Engineer: How does a small helical binder cover exposed hydrophobic side chains while satisfying the charged and polar groups around them? That is the problem on this CENP-V/GFA domain-containing protein from Alphaproteobacteria.

The target: MWPGGLPRLQPDGEQAMTTKTGSCLCGARAYEIDGEIDAVWICHCSLCRKASGGNGNAILIVPRSQFRWVRGEDHGVTFALRETYTITRCQTCGTPLPAEADEANIYVTAGTLDVPLGKGIRTHLFCASRADWDKDQDDVRYFDARSTGAG

The starting binder: GEFSEQDRAMWRFFFRQMIKSIKYGLSELIEEATDPDKREAFEKLRAYAEELLANGEDMDQDEVLDEFLERAERYDPETAARMREILRQFQ

Folding the sequences together gives this model.
């Protein structure tokens, strides 16, 4: 019995504290990750930028034993460009989503996480290929949401 | 601070992504080539990339990039110049 008579409100063991969830834009594909996550890595090479449509491909890698689909495992489509470069996306909304990195590991597209990770980008690869518009600039503006001056 | 098992898996994943990107660039050059000798040179370089994807796990990244350039230089200066262009994004 818990002290104070409270029912079991705490997470079961440590799993709920470490469980991370993610999904595609439309929600048809969703996943869970259990366990320790070290950091996010981002690759800035030109194929990663084009494949993501952004400044790079930011991912985590987790052991397969720590990853599970909770919805839509078979709801993906894989594109193979020149039978060399593959991208797997949600069939409905096109979100790039987790796939096998190798037999033991799953890569996870960091932008699809639905909860805070608590870790940052620790490693930037191929910085010589960063887009010129992605580099630090003078006079950068930052808004948390709506600014007082911009409305 | 230590280089974790996840860091090694991450490094291996991005090493393979690098080789795939090199292979992609070579495939573009093969499609564009009008000189059969140049096309053959690019095809042999692409075959090396394919060999690395089949067998190259924890290989040294700089040594692999150097090997691509060395192989390209054996053909002619233009092939080497095109290879340097492909490799520039990884240096």
């Amino acid at each position: 019995m818990w002290p104070g008579g409270l029912p079991r409100l705490q997470p079961d063991g440590e799993q709920a504290m470490t469980t991370k969830t993610g999904s595609c834009l439309c929600g048809a594909r969703a996943y869970e990750i259990d366990g320790e996550i070290d950091a996010v890595w981002i690759c800035h090479c030109s194929l990663c930028r084009k494949a993501s449509g952004g400044n790079g491909n930011a991912i985590l890698i987790v052991p397969r034993s720590q990853f599970r689909w909770v919805r839509g495992e078979d709801h993906g489509v894989t594109f193979a460009l020149r039978e060399t470069y593959t991208i797997t996306r949600c069939q409905t909304c096109g979100t790039p989503l987790p796939a096998e990195a190798d037999e033991a590991n799953i890569y996870v597209t960091a932008g699809t996480l639905d909860v805070p990770l608590g870790k940052g980008i620790r490693t930037h690869l191929f910085c010589a290929s960063r887009a010129d518009w992605d580099k630090d600039q003078d006079d950068v503006r930052y808004f948390d949401a709506r600014s007082t001056g911009a409305g | 601070g230590e280089f974790s098992e996840q860091d090694r898996a991450m490094w291996r994943f991005f090493f393979r992504q690098m080789i795939k990107s090199i292979k992609y660039g070579l495939s573009e050059l093969i499609e564009e080539a009008t000189d059969p000798d140049k096309r053959e040179a690019f095809e042999k370089l692409r075959a090396y990339a394919e060999e690395l994807l089949a067998n190259g796990e924890d290989m040294d990244q700089d040594e692999v990039l150097d090997e691509f350039l060395e192989r390209a230089e054996r053909y002619d200066p233009e092939t080497a110049a095109r290879m340097r262009e492909i490799l520039r994004q990884f240096q």

Analyst: Every structure and effect here comes from computational prediction, with no binding measured.

Engineer: Binder Gln17 grazes target Cys48 and Tyr85, and binder Gln91 grazes target Ala128. Would glutamine 17 to arginine with glutamine 91 to asparagine give me a better binder?

Analyst: No, an equivalent one is predicted. Arg17 hydrogen-bonds to Tyr85 and the Asn91 backbone to target Ser129, but losses elsewhere may offset that. The parent sequence, our best so far, stays.

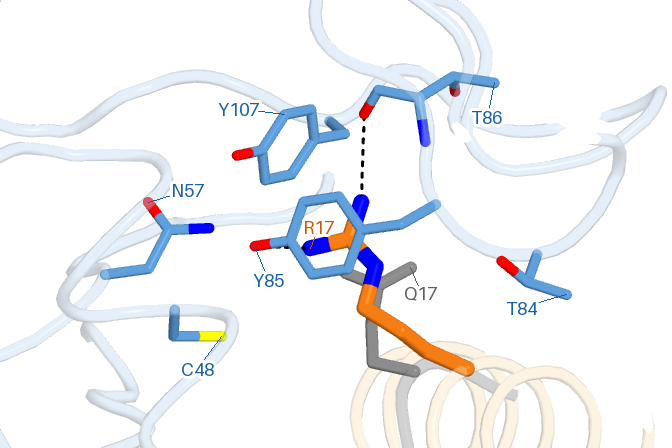
Glutamine 17 to arginine near target Cys48 and Tyr85, with the old side chain gray, the new orange and the target blue. Here and below, any dashes link polar atoms that lie close in one sampled model; the text counts only contacts that most of the models share.

Engineer: Binder Gln6 hydrogen-bonds to the backbone of target Glu36 and Asp38, and binder Glu28 rests against target Arg82. Which way does binding move with glutamine 6 to alanine and glutamate 28 to lysine?

Analyst: Downward, in the prediction. Alanine cannot make those bonds, and lysine, sharing arginine's charge, hardly reaches Arg82. Either could be responsible.

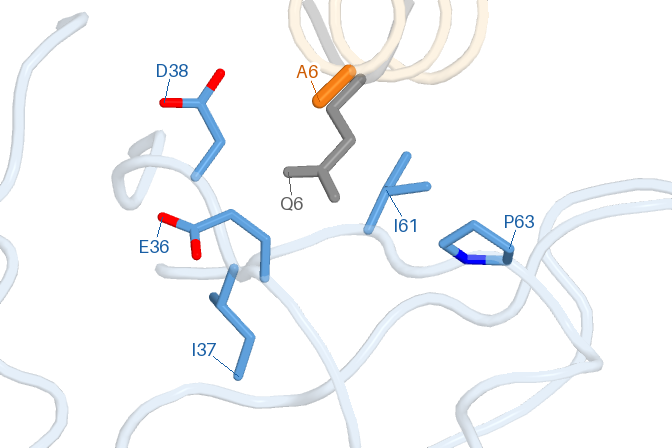
Glutamine 6 to alanine near target Glu36 and Asp38.

Engineer: Binder Trp11 lies on target Trp41, while binder Met59 has no stable contact. Is tryptophan 11 to phenylalanine with methionine 59 to alanine predicted to bind more strongly?

Analyst: No, it appears comparable. Phe11 still meets Trp41, so a smaller ring seems sufficient. Ala59 also lacks a lasting contact.

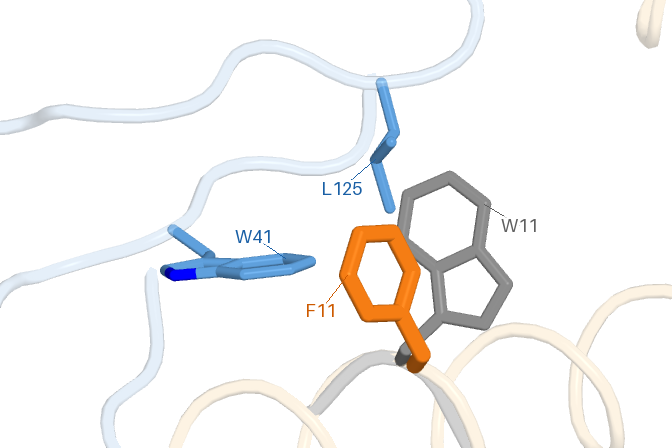
Tryptophan 11 to phenylalanine near target Trp41 and Leu125.

Engineer: Binder Asp7 touches target Trp41 near the like-charged Asp38, and binder Phe90 covers target Cys45 and Phe126. Does aspartate 7 to glutamate with phenylalanine 90 to tyrosine favor binding or disfavor it?

Analyst: Neither, the prediction suggests. Glu7 only brushes its target neighbors, and Tyr90 keeps the ring's contacts. Preserving charge and aromatic character probably limits the effect.

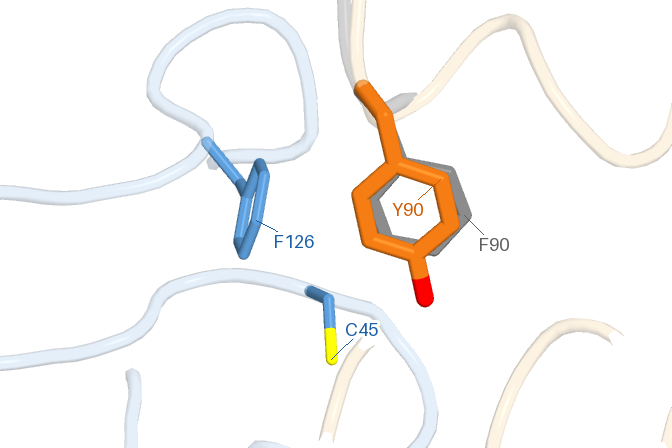
Phenylalanine 90 to tyrosine near target Cys45 and Phe126.

Engineer: Binder Phe14 contacts target Trp41, Cys43, Ile59 and Leu125. Does phenylalanine 14 to isoleucine cost anything, alongside glutamate 28 to glutamine beside target Arg82?

Analyst: No, predicted binding holds. Ile14 shifts to target Leu125 and Phe126, perhaps trading one hydrophobic patch for another, and Gln28 stays against Arg82. The parent sequence is still the starting binder.

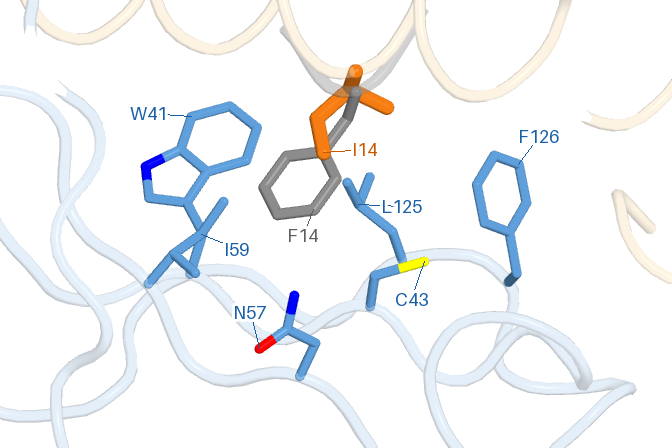
Phenylalanine 14 to isoleucine near target Trp41, Ile59, Leu125 and Phe126.

Engineer: Binder Met10 sits against target Trp41, Ile59, Leu60 and Ile61. Binder Gln89 hydrogen-bonds to target Ser46 and Ser129. Would ordering methionine 10 to isoleucine with glutamine 89 to proline give me a better binder?

Analyst: Yes, a better binder is predicted, and it becomes the parent sequence. Ile10 trades Leu60 for target Ala39. Pro89 bonds to both serines through its backbone and meets target Leu47, while binder Asp7 gains a hydrogen bond to Trp41. Less flexible residues may seat better, though neither mutation can be credited alone.

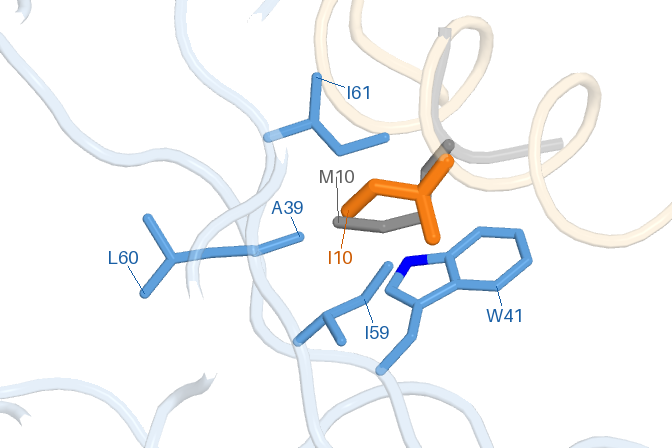
Methionine 10 to isoleucine near target Ala39, Trp41, Ile59 and Ile61.

Engineer: Binder Gly1 has no stable contact, and binder Phe90 now covers target Cys45, Leu47 and Phe126. What direction does binding take with glycine 1 to serine and phenylalanine 90 to leucine?

Analyst: It is predicted to deteriorate. Leu90 retains only Phe126, and Ser1 gains no partner. Since tyrosine was tolerated, losing the ring is the likelier cause.

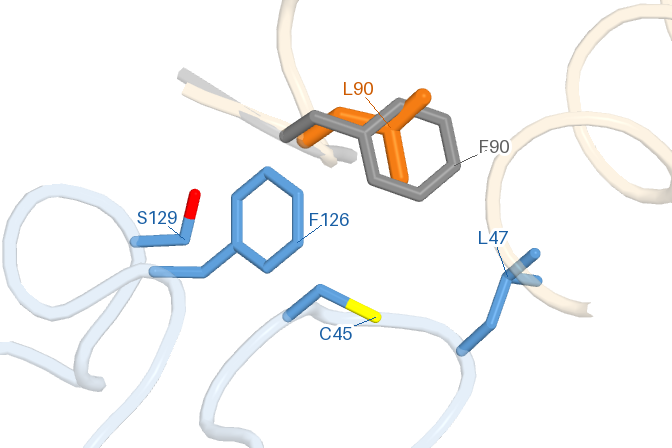
Phenylalanine 90 to leucine near target Cys45, Leu47 and Phe126.

Engineer: Binder Trp11 still lies on target Trp41, and binder Leu65 skims target Phe126. Is tryptophan 11 to valine with leucine 65 to isoleucine expected to bind more strongly?

Analyst: No, it appears to bind more weakly. Both keep those contacts, but binder Ile10 loses target Ile59 and binder Phe14 loses Trp41. Valine may be too small to support this cluster, although Ile65 could contribute.

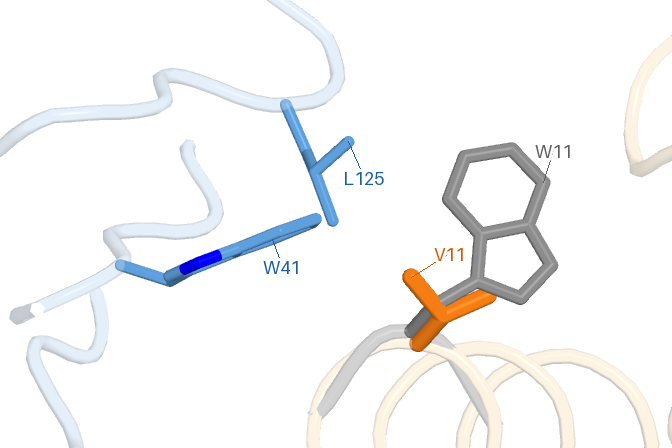
Tryptophan 11 to valine near target Trp41 and Leu125.

Engineer: Binder Tyr24 rests on target Arg82 and Thr84. Does tyrosine 24 to leucine favor binding, paired with leucine 65 to valine at the edge of target Phe126?

Analyst: The prediction leans neither way. Leu24 finds target Leu81 and Arg82, while Val65 loses touch. Neither original side chain looks essential.

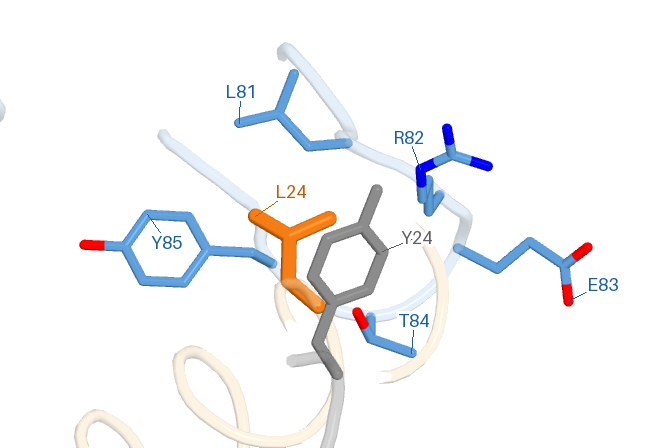
Tyrosine 24 to leucine near target Leu81, Arg82 and Thr84.

Engineer: Binder Ile10 nestles among target Ala39, Trp41, Ile59 and Ile61. Does isoleucine 10 to glutamine cost us anything?

Analyst: Yes, predicted binding falls. Gln10 hydrogen-bonds to the Ile59 backbone, but that probably fails to repay pulling an amide out of water into hydrophobic surroundings.

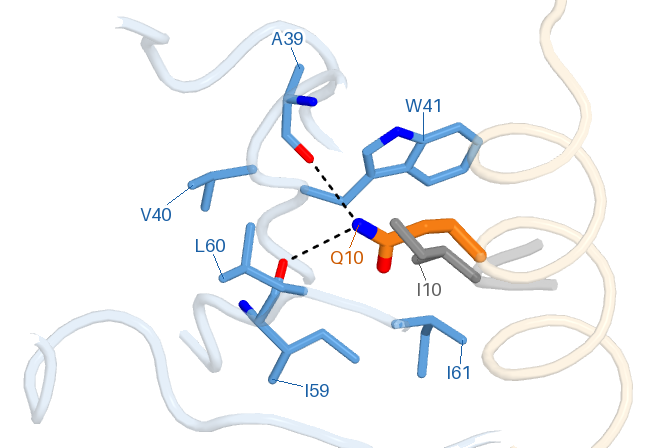
Isoleucine 10 to glutamine near target Trp41, Ile59 and Ile61.

Engineer: Binder Ser21 only just reaches target Leu47 and Thr84. Would serine 21 to tyrosine give me a better binder?

Analyst: Yes, by prediction, and it joins the parent sequence. Tyr21 settles against Leu47, and binder Lys20 and Lys23 gain contact with target Tyr85 and Thr84, respectively. The ring likely covers hydrophobic surface that serine left exposed.

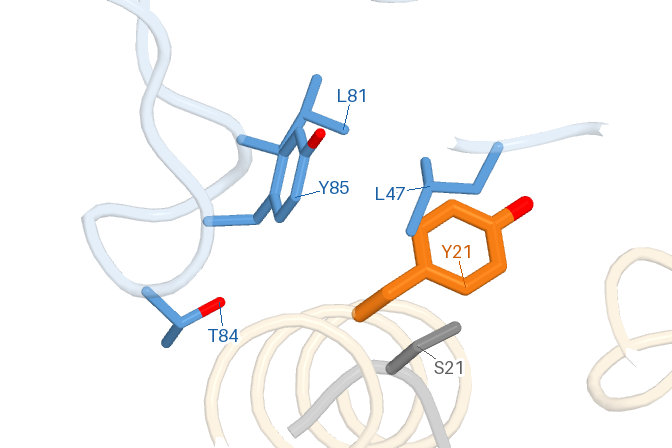
Serine 21 to tyrosine near target Leu47, Leu81, Thr84 and Tyr85.

Engineer: Binder Asp7 touches and hydrogen-bonds to target Trp41. Which way does binding go with aspartate 7 to leucine?

Analyst: Sharply downward, in the prediction. Leu7 touches Trp41 and target Asp38 but cannot form that bond, and binder Phe3, Ala9 and Ile10 all lose contacts. With glutamate tolerated earlier, this position seems to need polarity, perhaps an acid.

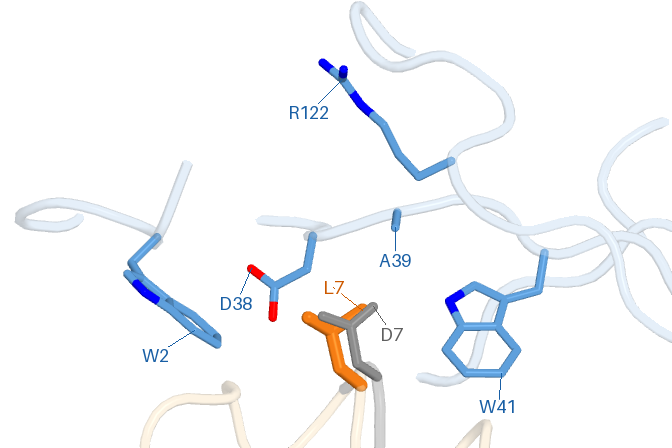
Aspartate 7 to leucine near target Asp38, Trp41 and Arg122.

Engineer: Binder Phe3 leans on target Trp41, and binder Ser27 grazes target Arg82. Is phenylalanine 3 to leucine with serine 27 to glycine predicted to bind more strongly?

Analyst: No, it looks comparable. Leu3 merely skims Trp41 and Gly27 still grazes Arg82, suggesting both positions are peripheral.

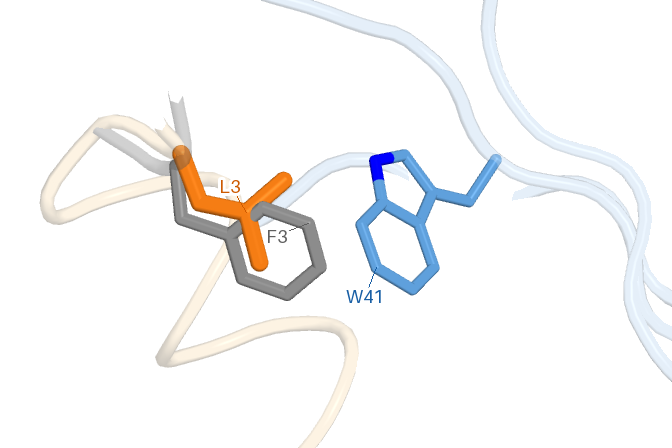
Phenylalanine 3 to leucine near target Trp41.

Engineer: Binder Glu57, in a loop, has no stable contact, and binder Gln61, on the third helix, meets target Phe126. Does glutamate 57 to leucine with glutamine 61 to phenylalanine favor binding or disfavor it?

Analyst: It favors predicted binding, and both enter the parent sequence. Phe61 spans target Leu125 and Phe126, plausibly suiting that nonpolar patch better than an amide. Leu57 has no lasting target contact, but an indirect contribution remains possible.

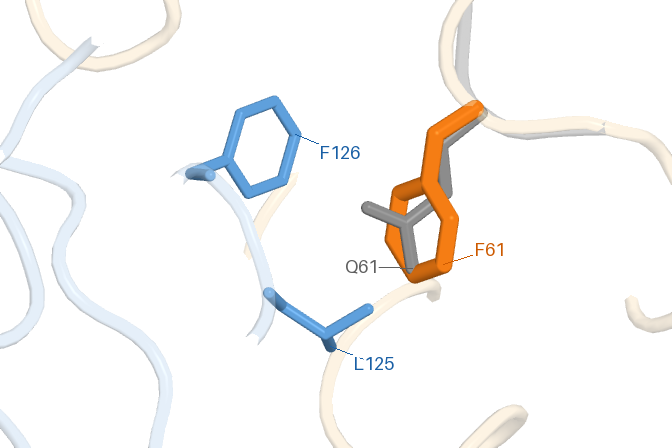
Glutamine 61 to phenylalanine near target Leu125 and Phe126.

Engineer: Binder Gln6 still bonds to the backbone of target Glu36 and Asp38, and binder Glu28 now forms a salt bridge with target Arg82. Is there a cost to glutamine 6 to phenylalanine with glutamate 28 to tyrosine?

Analyst: Yes, binding is predicted to weaken. Phe6 contacts Asp38 and target Pro63, and Tyr28 lies on Arg82, but the hydrogen bonds and salt bridge disappear. Since Gln28 was tolerated earlier, I suspect position 6, though it never changes alone.

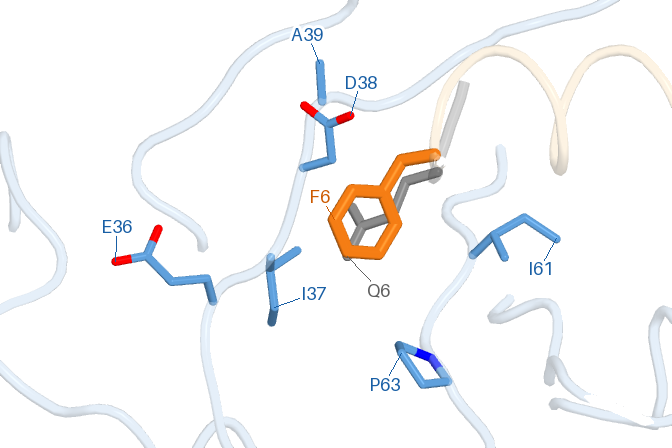
Glutamine 6 to phenylalanine near target Glu36, Asp38 and Pro63.

Engineer: Binder Lys20 lies against target Thr84 and Tyr85, its backbone bonded to Thr84. Would ordering lysine 20 to asparagine give me a better binder?

Analyst: No, an equivalent one is expected. Asn20 keeps those contacts and adds a hydrogen bond to the Thr84 backbone, perhaps merely replacing one with water. The parent sequence stays.

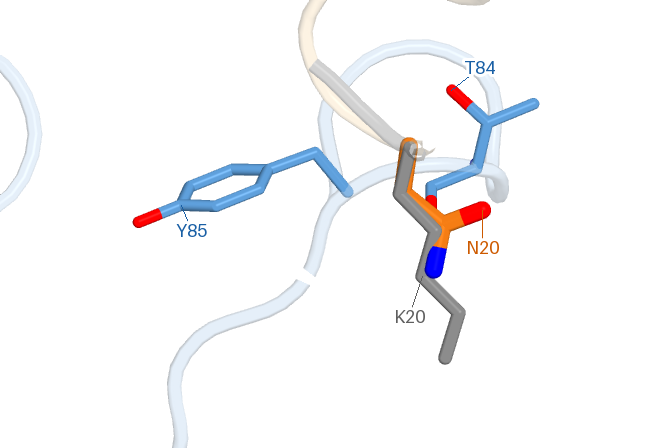
Lysine 20 to asparagine near target Thr84 and Tyr85.

Engineer: Which design comes out best?

Analyst: The mutant carrying Ile10, Tyr21, Leu57, Phe61 and Pro89. It is predicted to bind far better than the starting binder, with a confidently modeled interface.

Its sequence: GEFSEQDRAIWRFFFRQMIKYIKYGLSELIEEATDPDKREAFEKLRAYAEELLANGLDMDFDEVLDEFLERAERYDPETAARMREILRPFQ

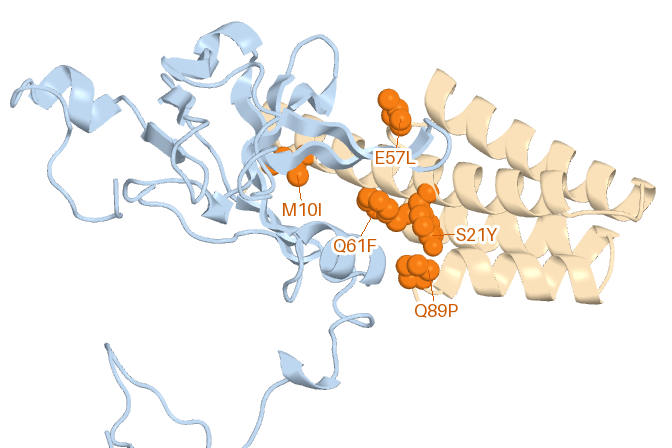
The final complex, with the target pale blue, the binder pale orange and side chains that differ from the start as orange spheres.

Engineer: What does this target want from a binder?

Analyst: The predictions favor a hydrophobic side chain at binder position 10, against target Trp41, Ile59 and Ile61, an acid at 7 beside Trp41, and tyrosine at 21 on target Leu47. Binder Phe13 and Phe14 flank that first patch, though 13 is untested and 14 accepts isoleucine.

On the weaker evidence of paired mutations, they favor rings at binder positions 11, 61 and 90, facing target Trp41, Leu125 and Phe126, proline at 89 by target Ser46, and glutamine at 6 for the backbone of target Glu36 and Asp38. They argue against glutamine at 10, leucine at 7 and possibly lysine facing target Arg82. An added hydrogen bond does not by itself promise stronger predicted binding.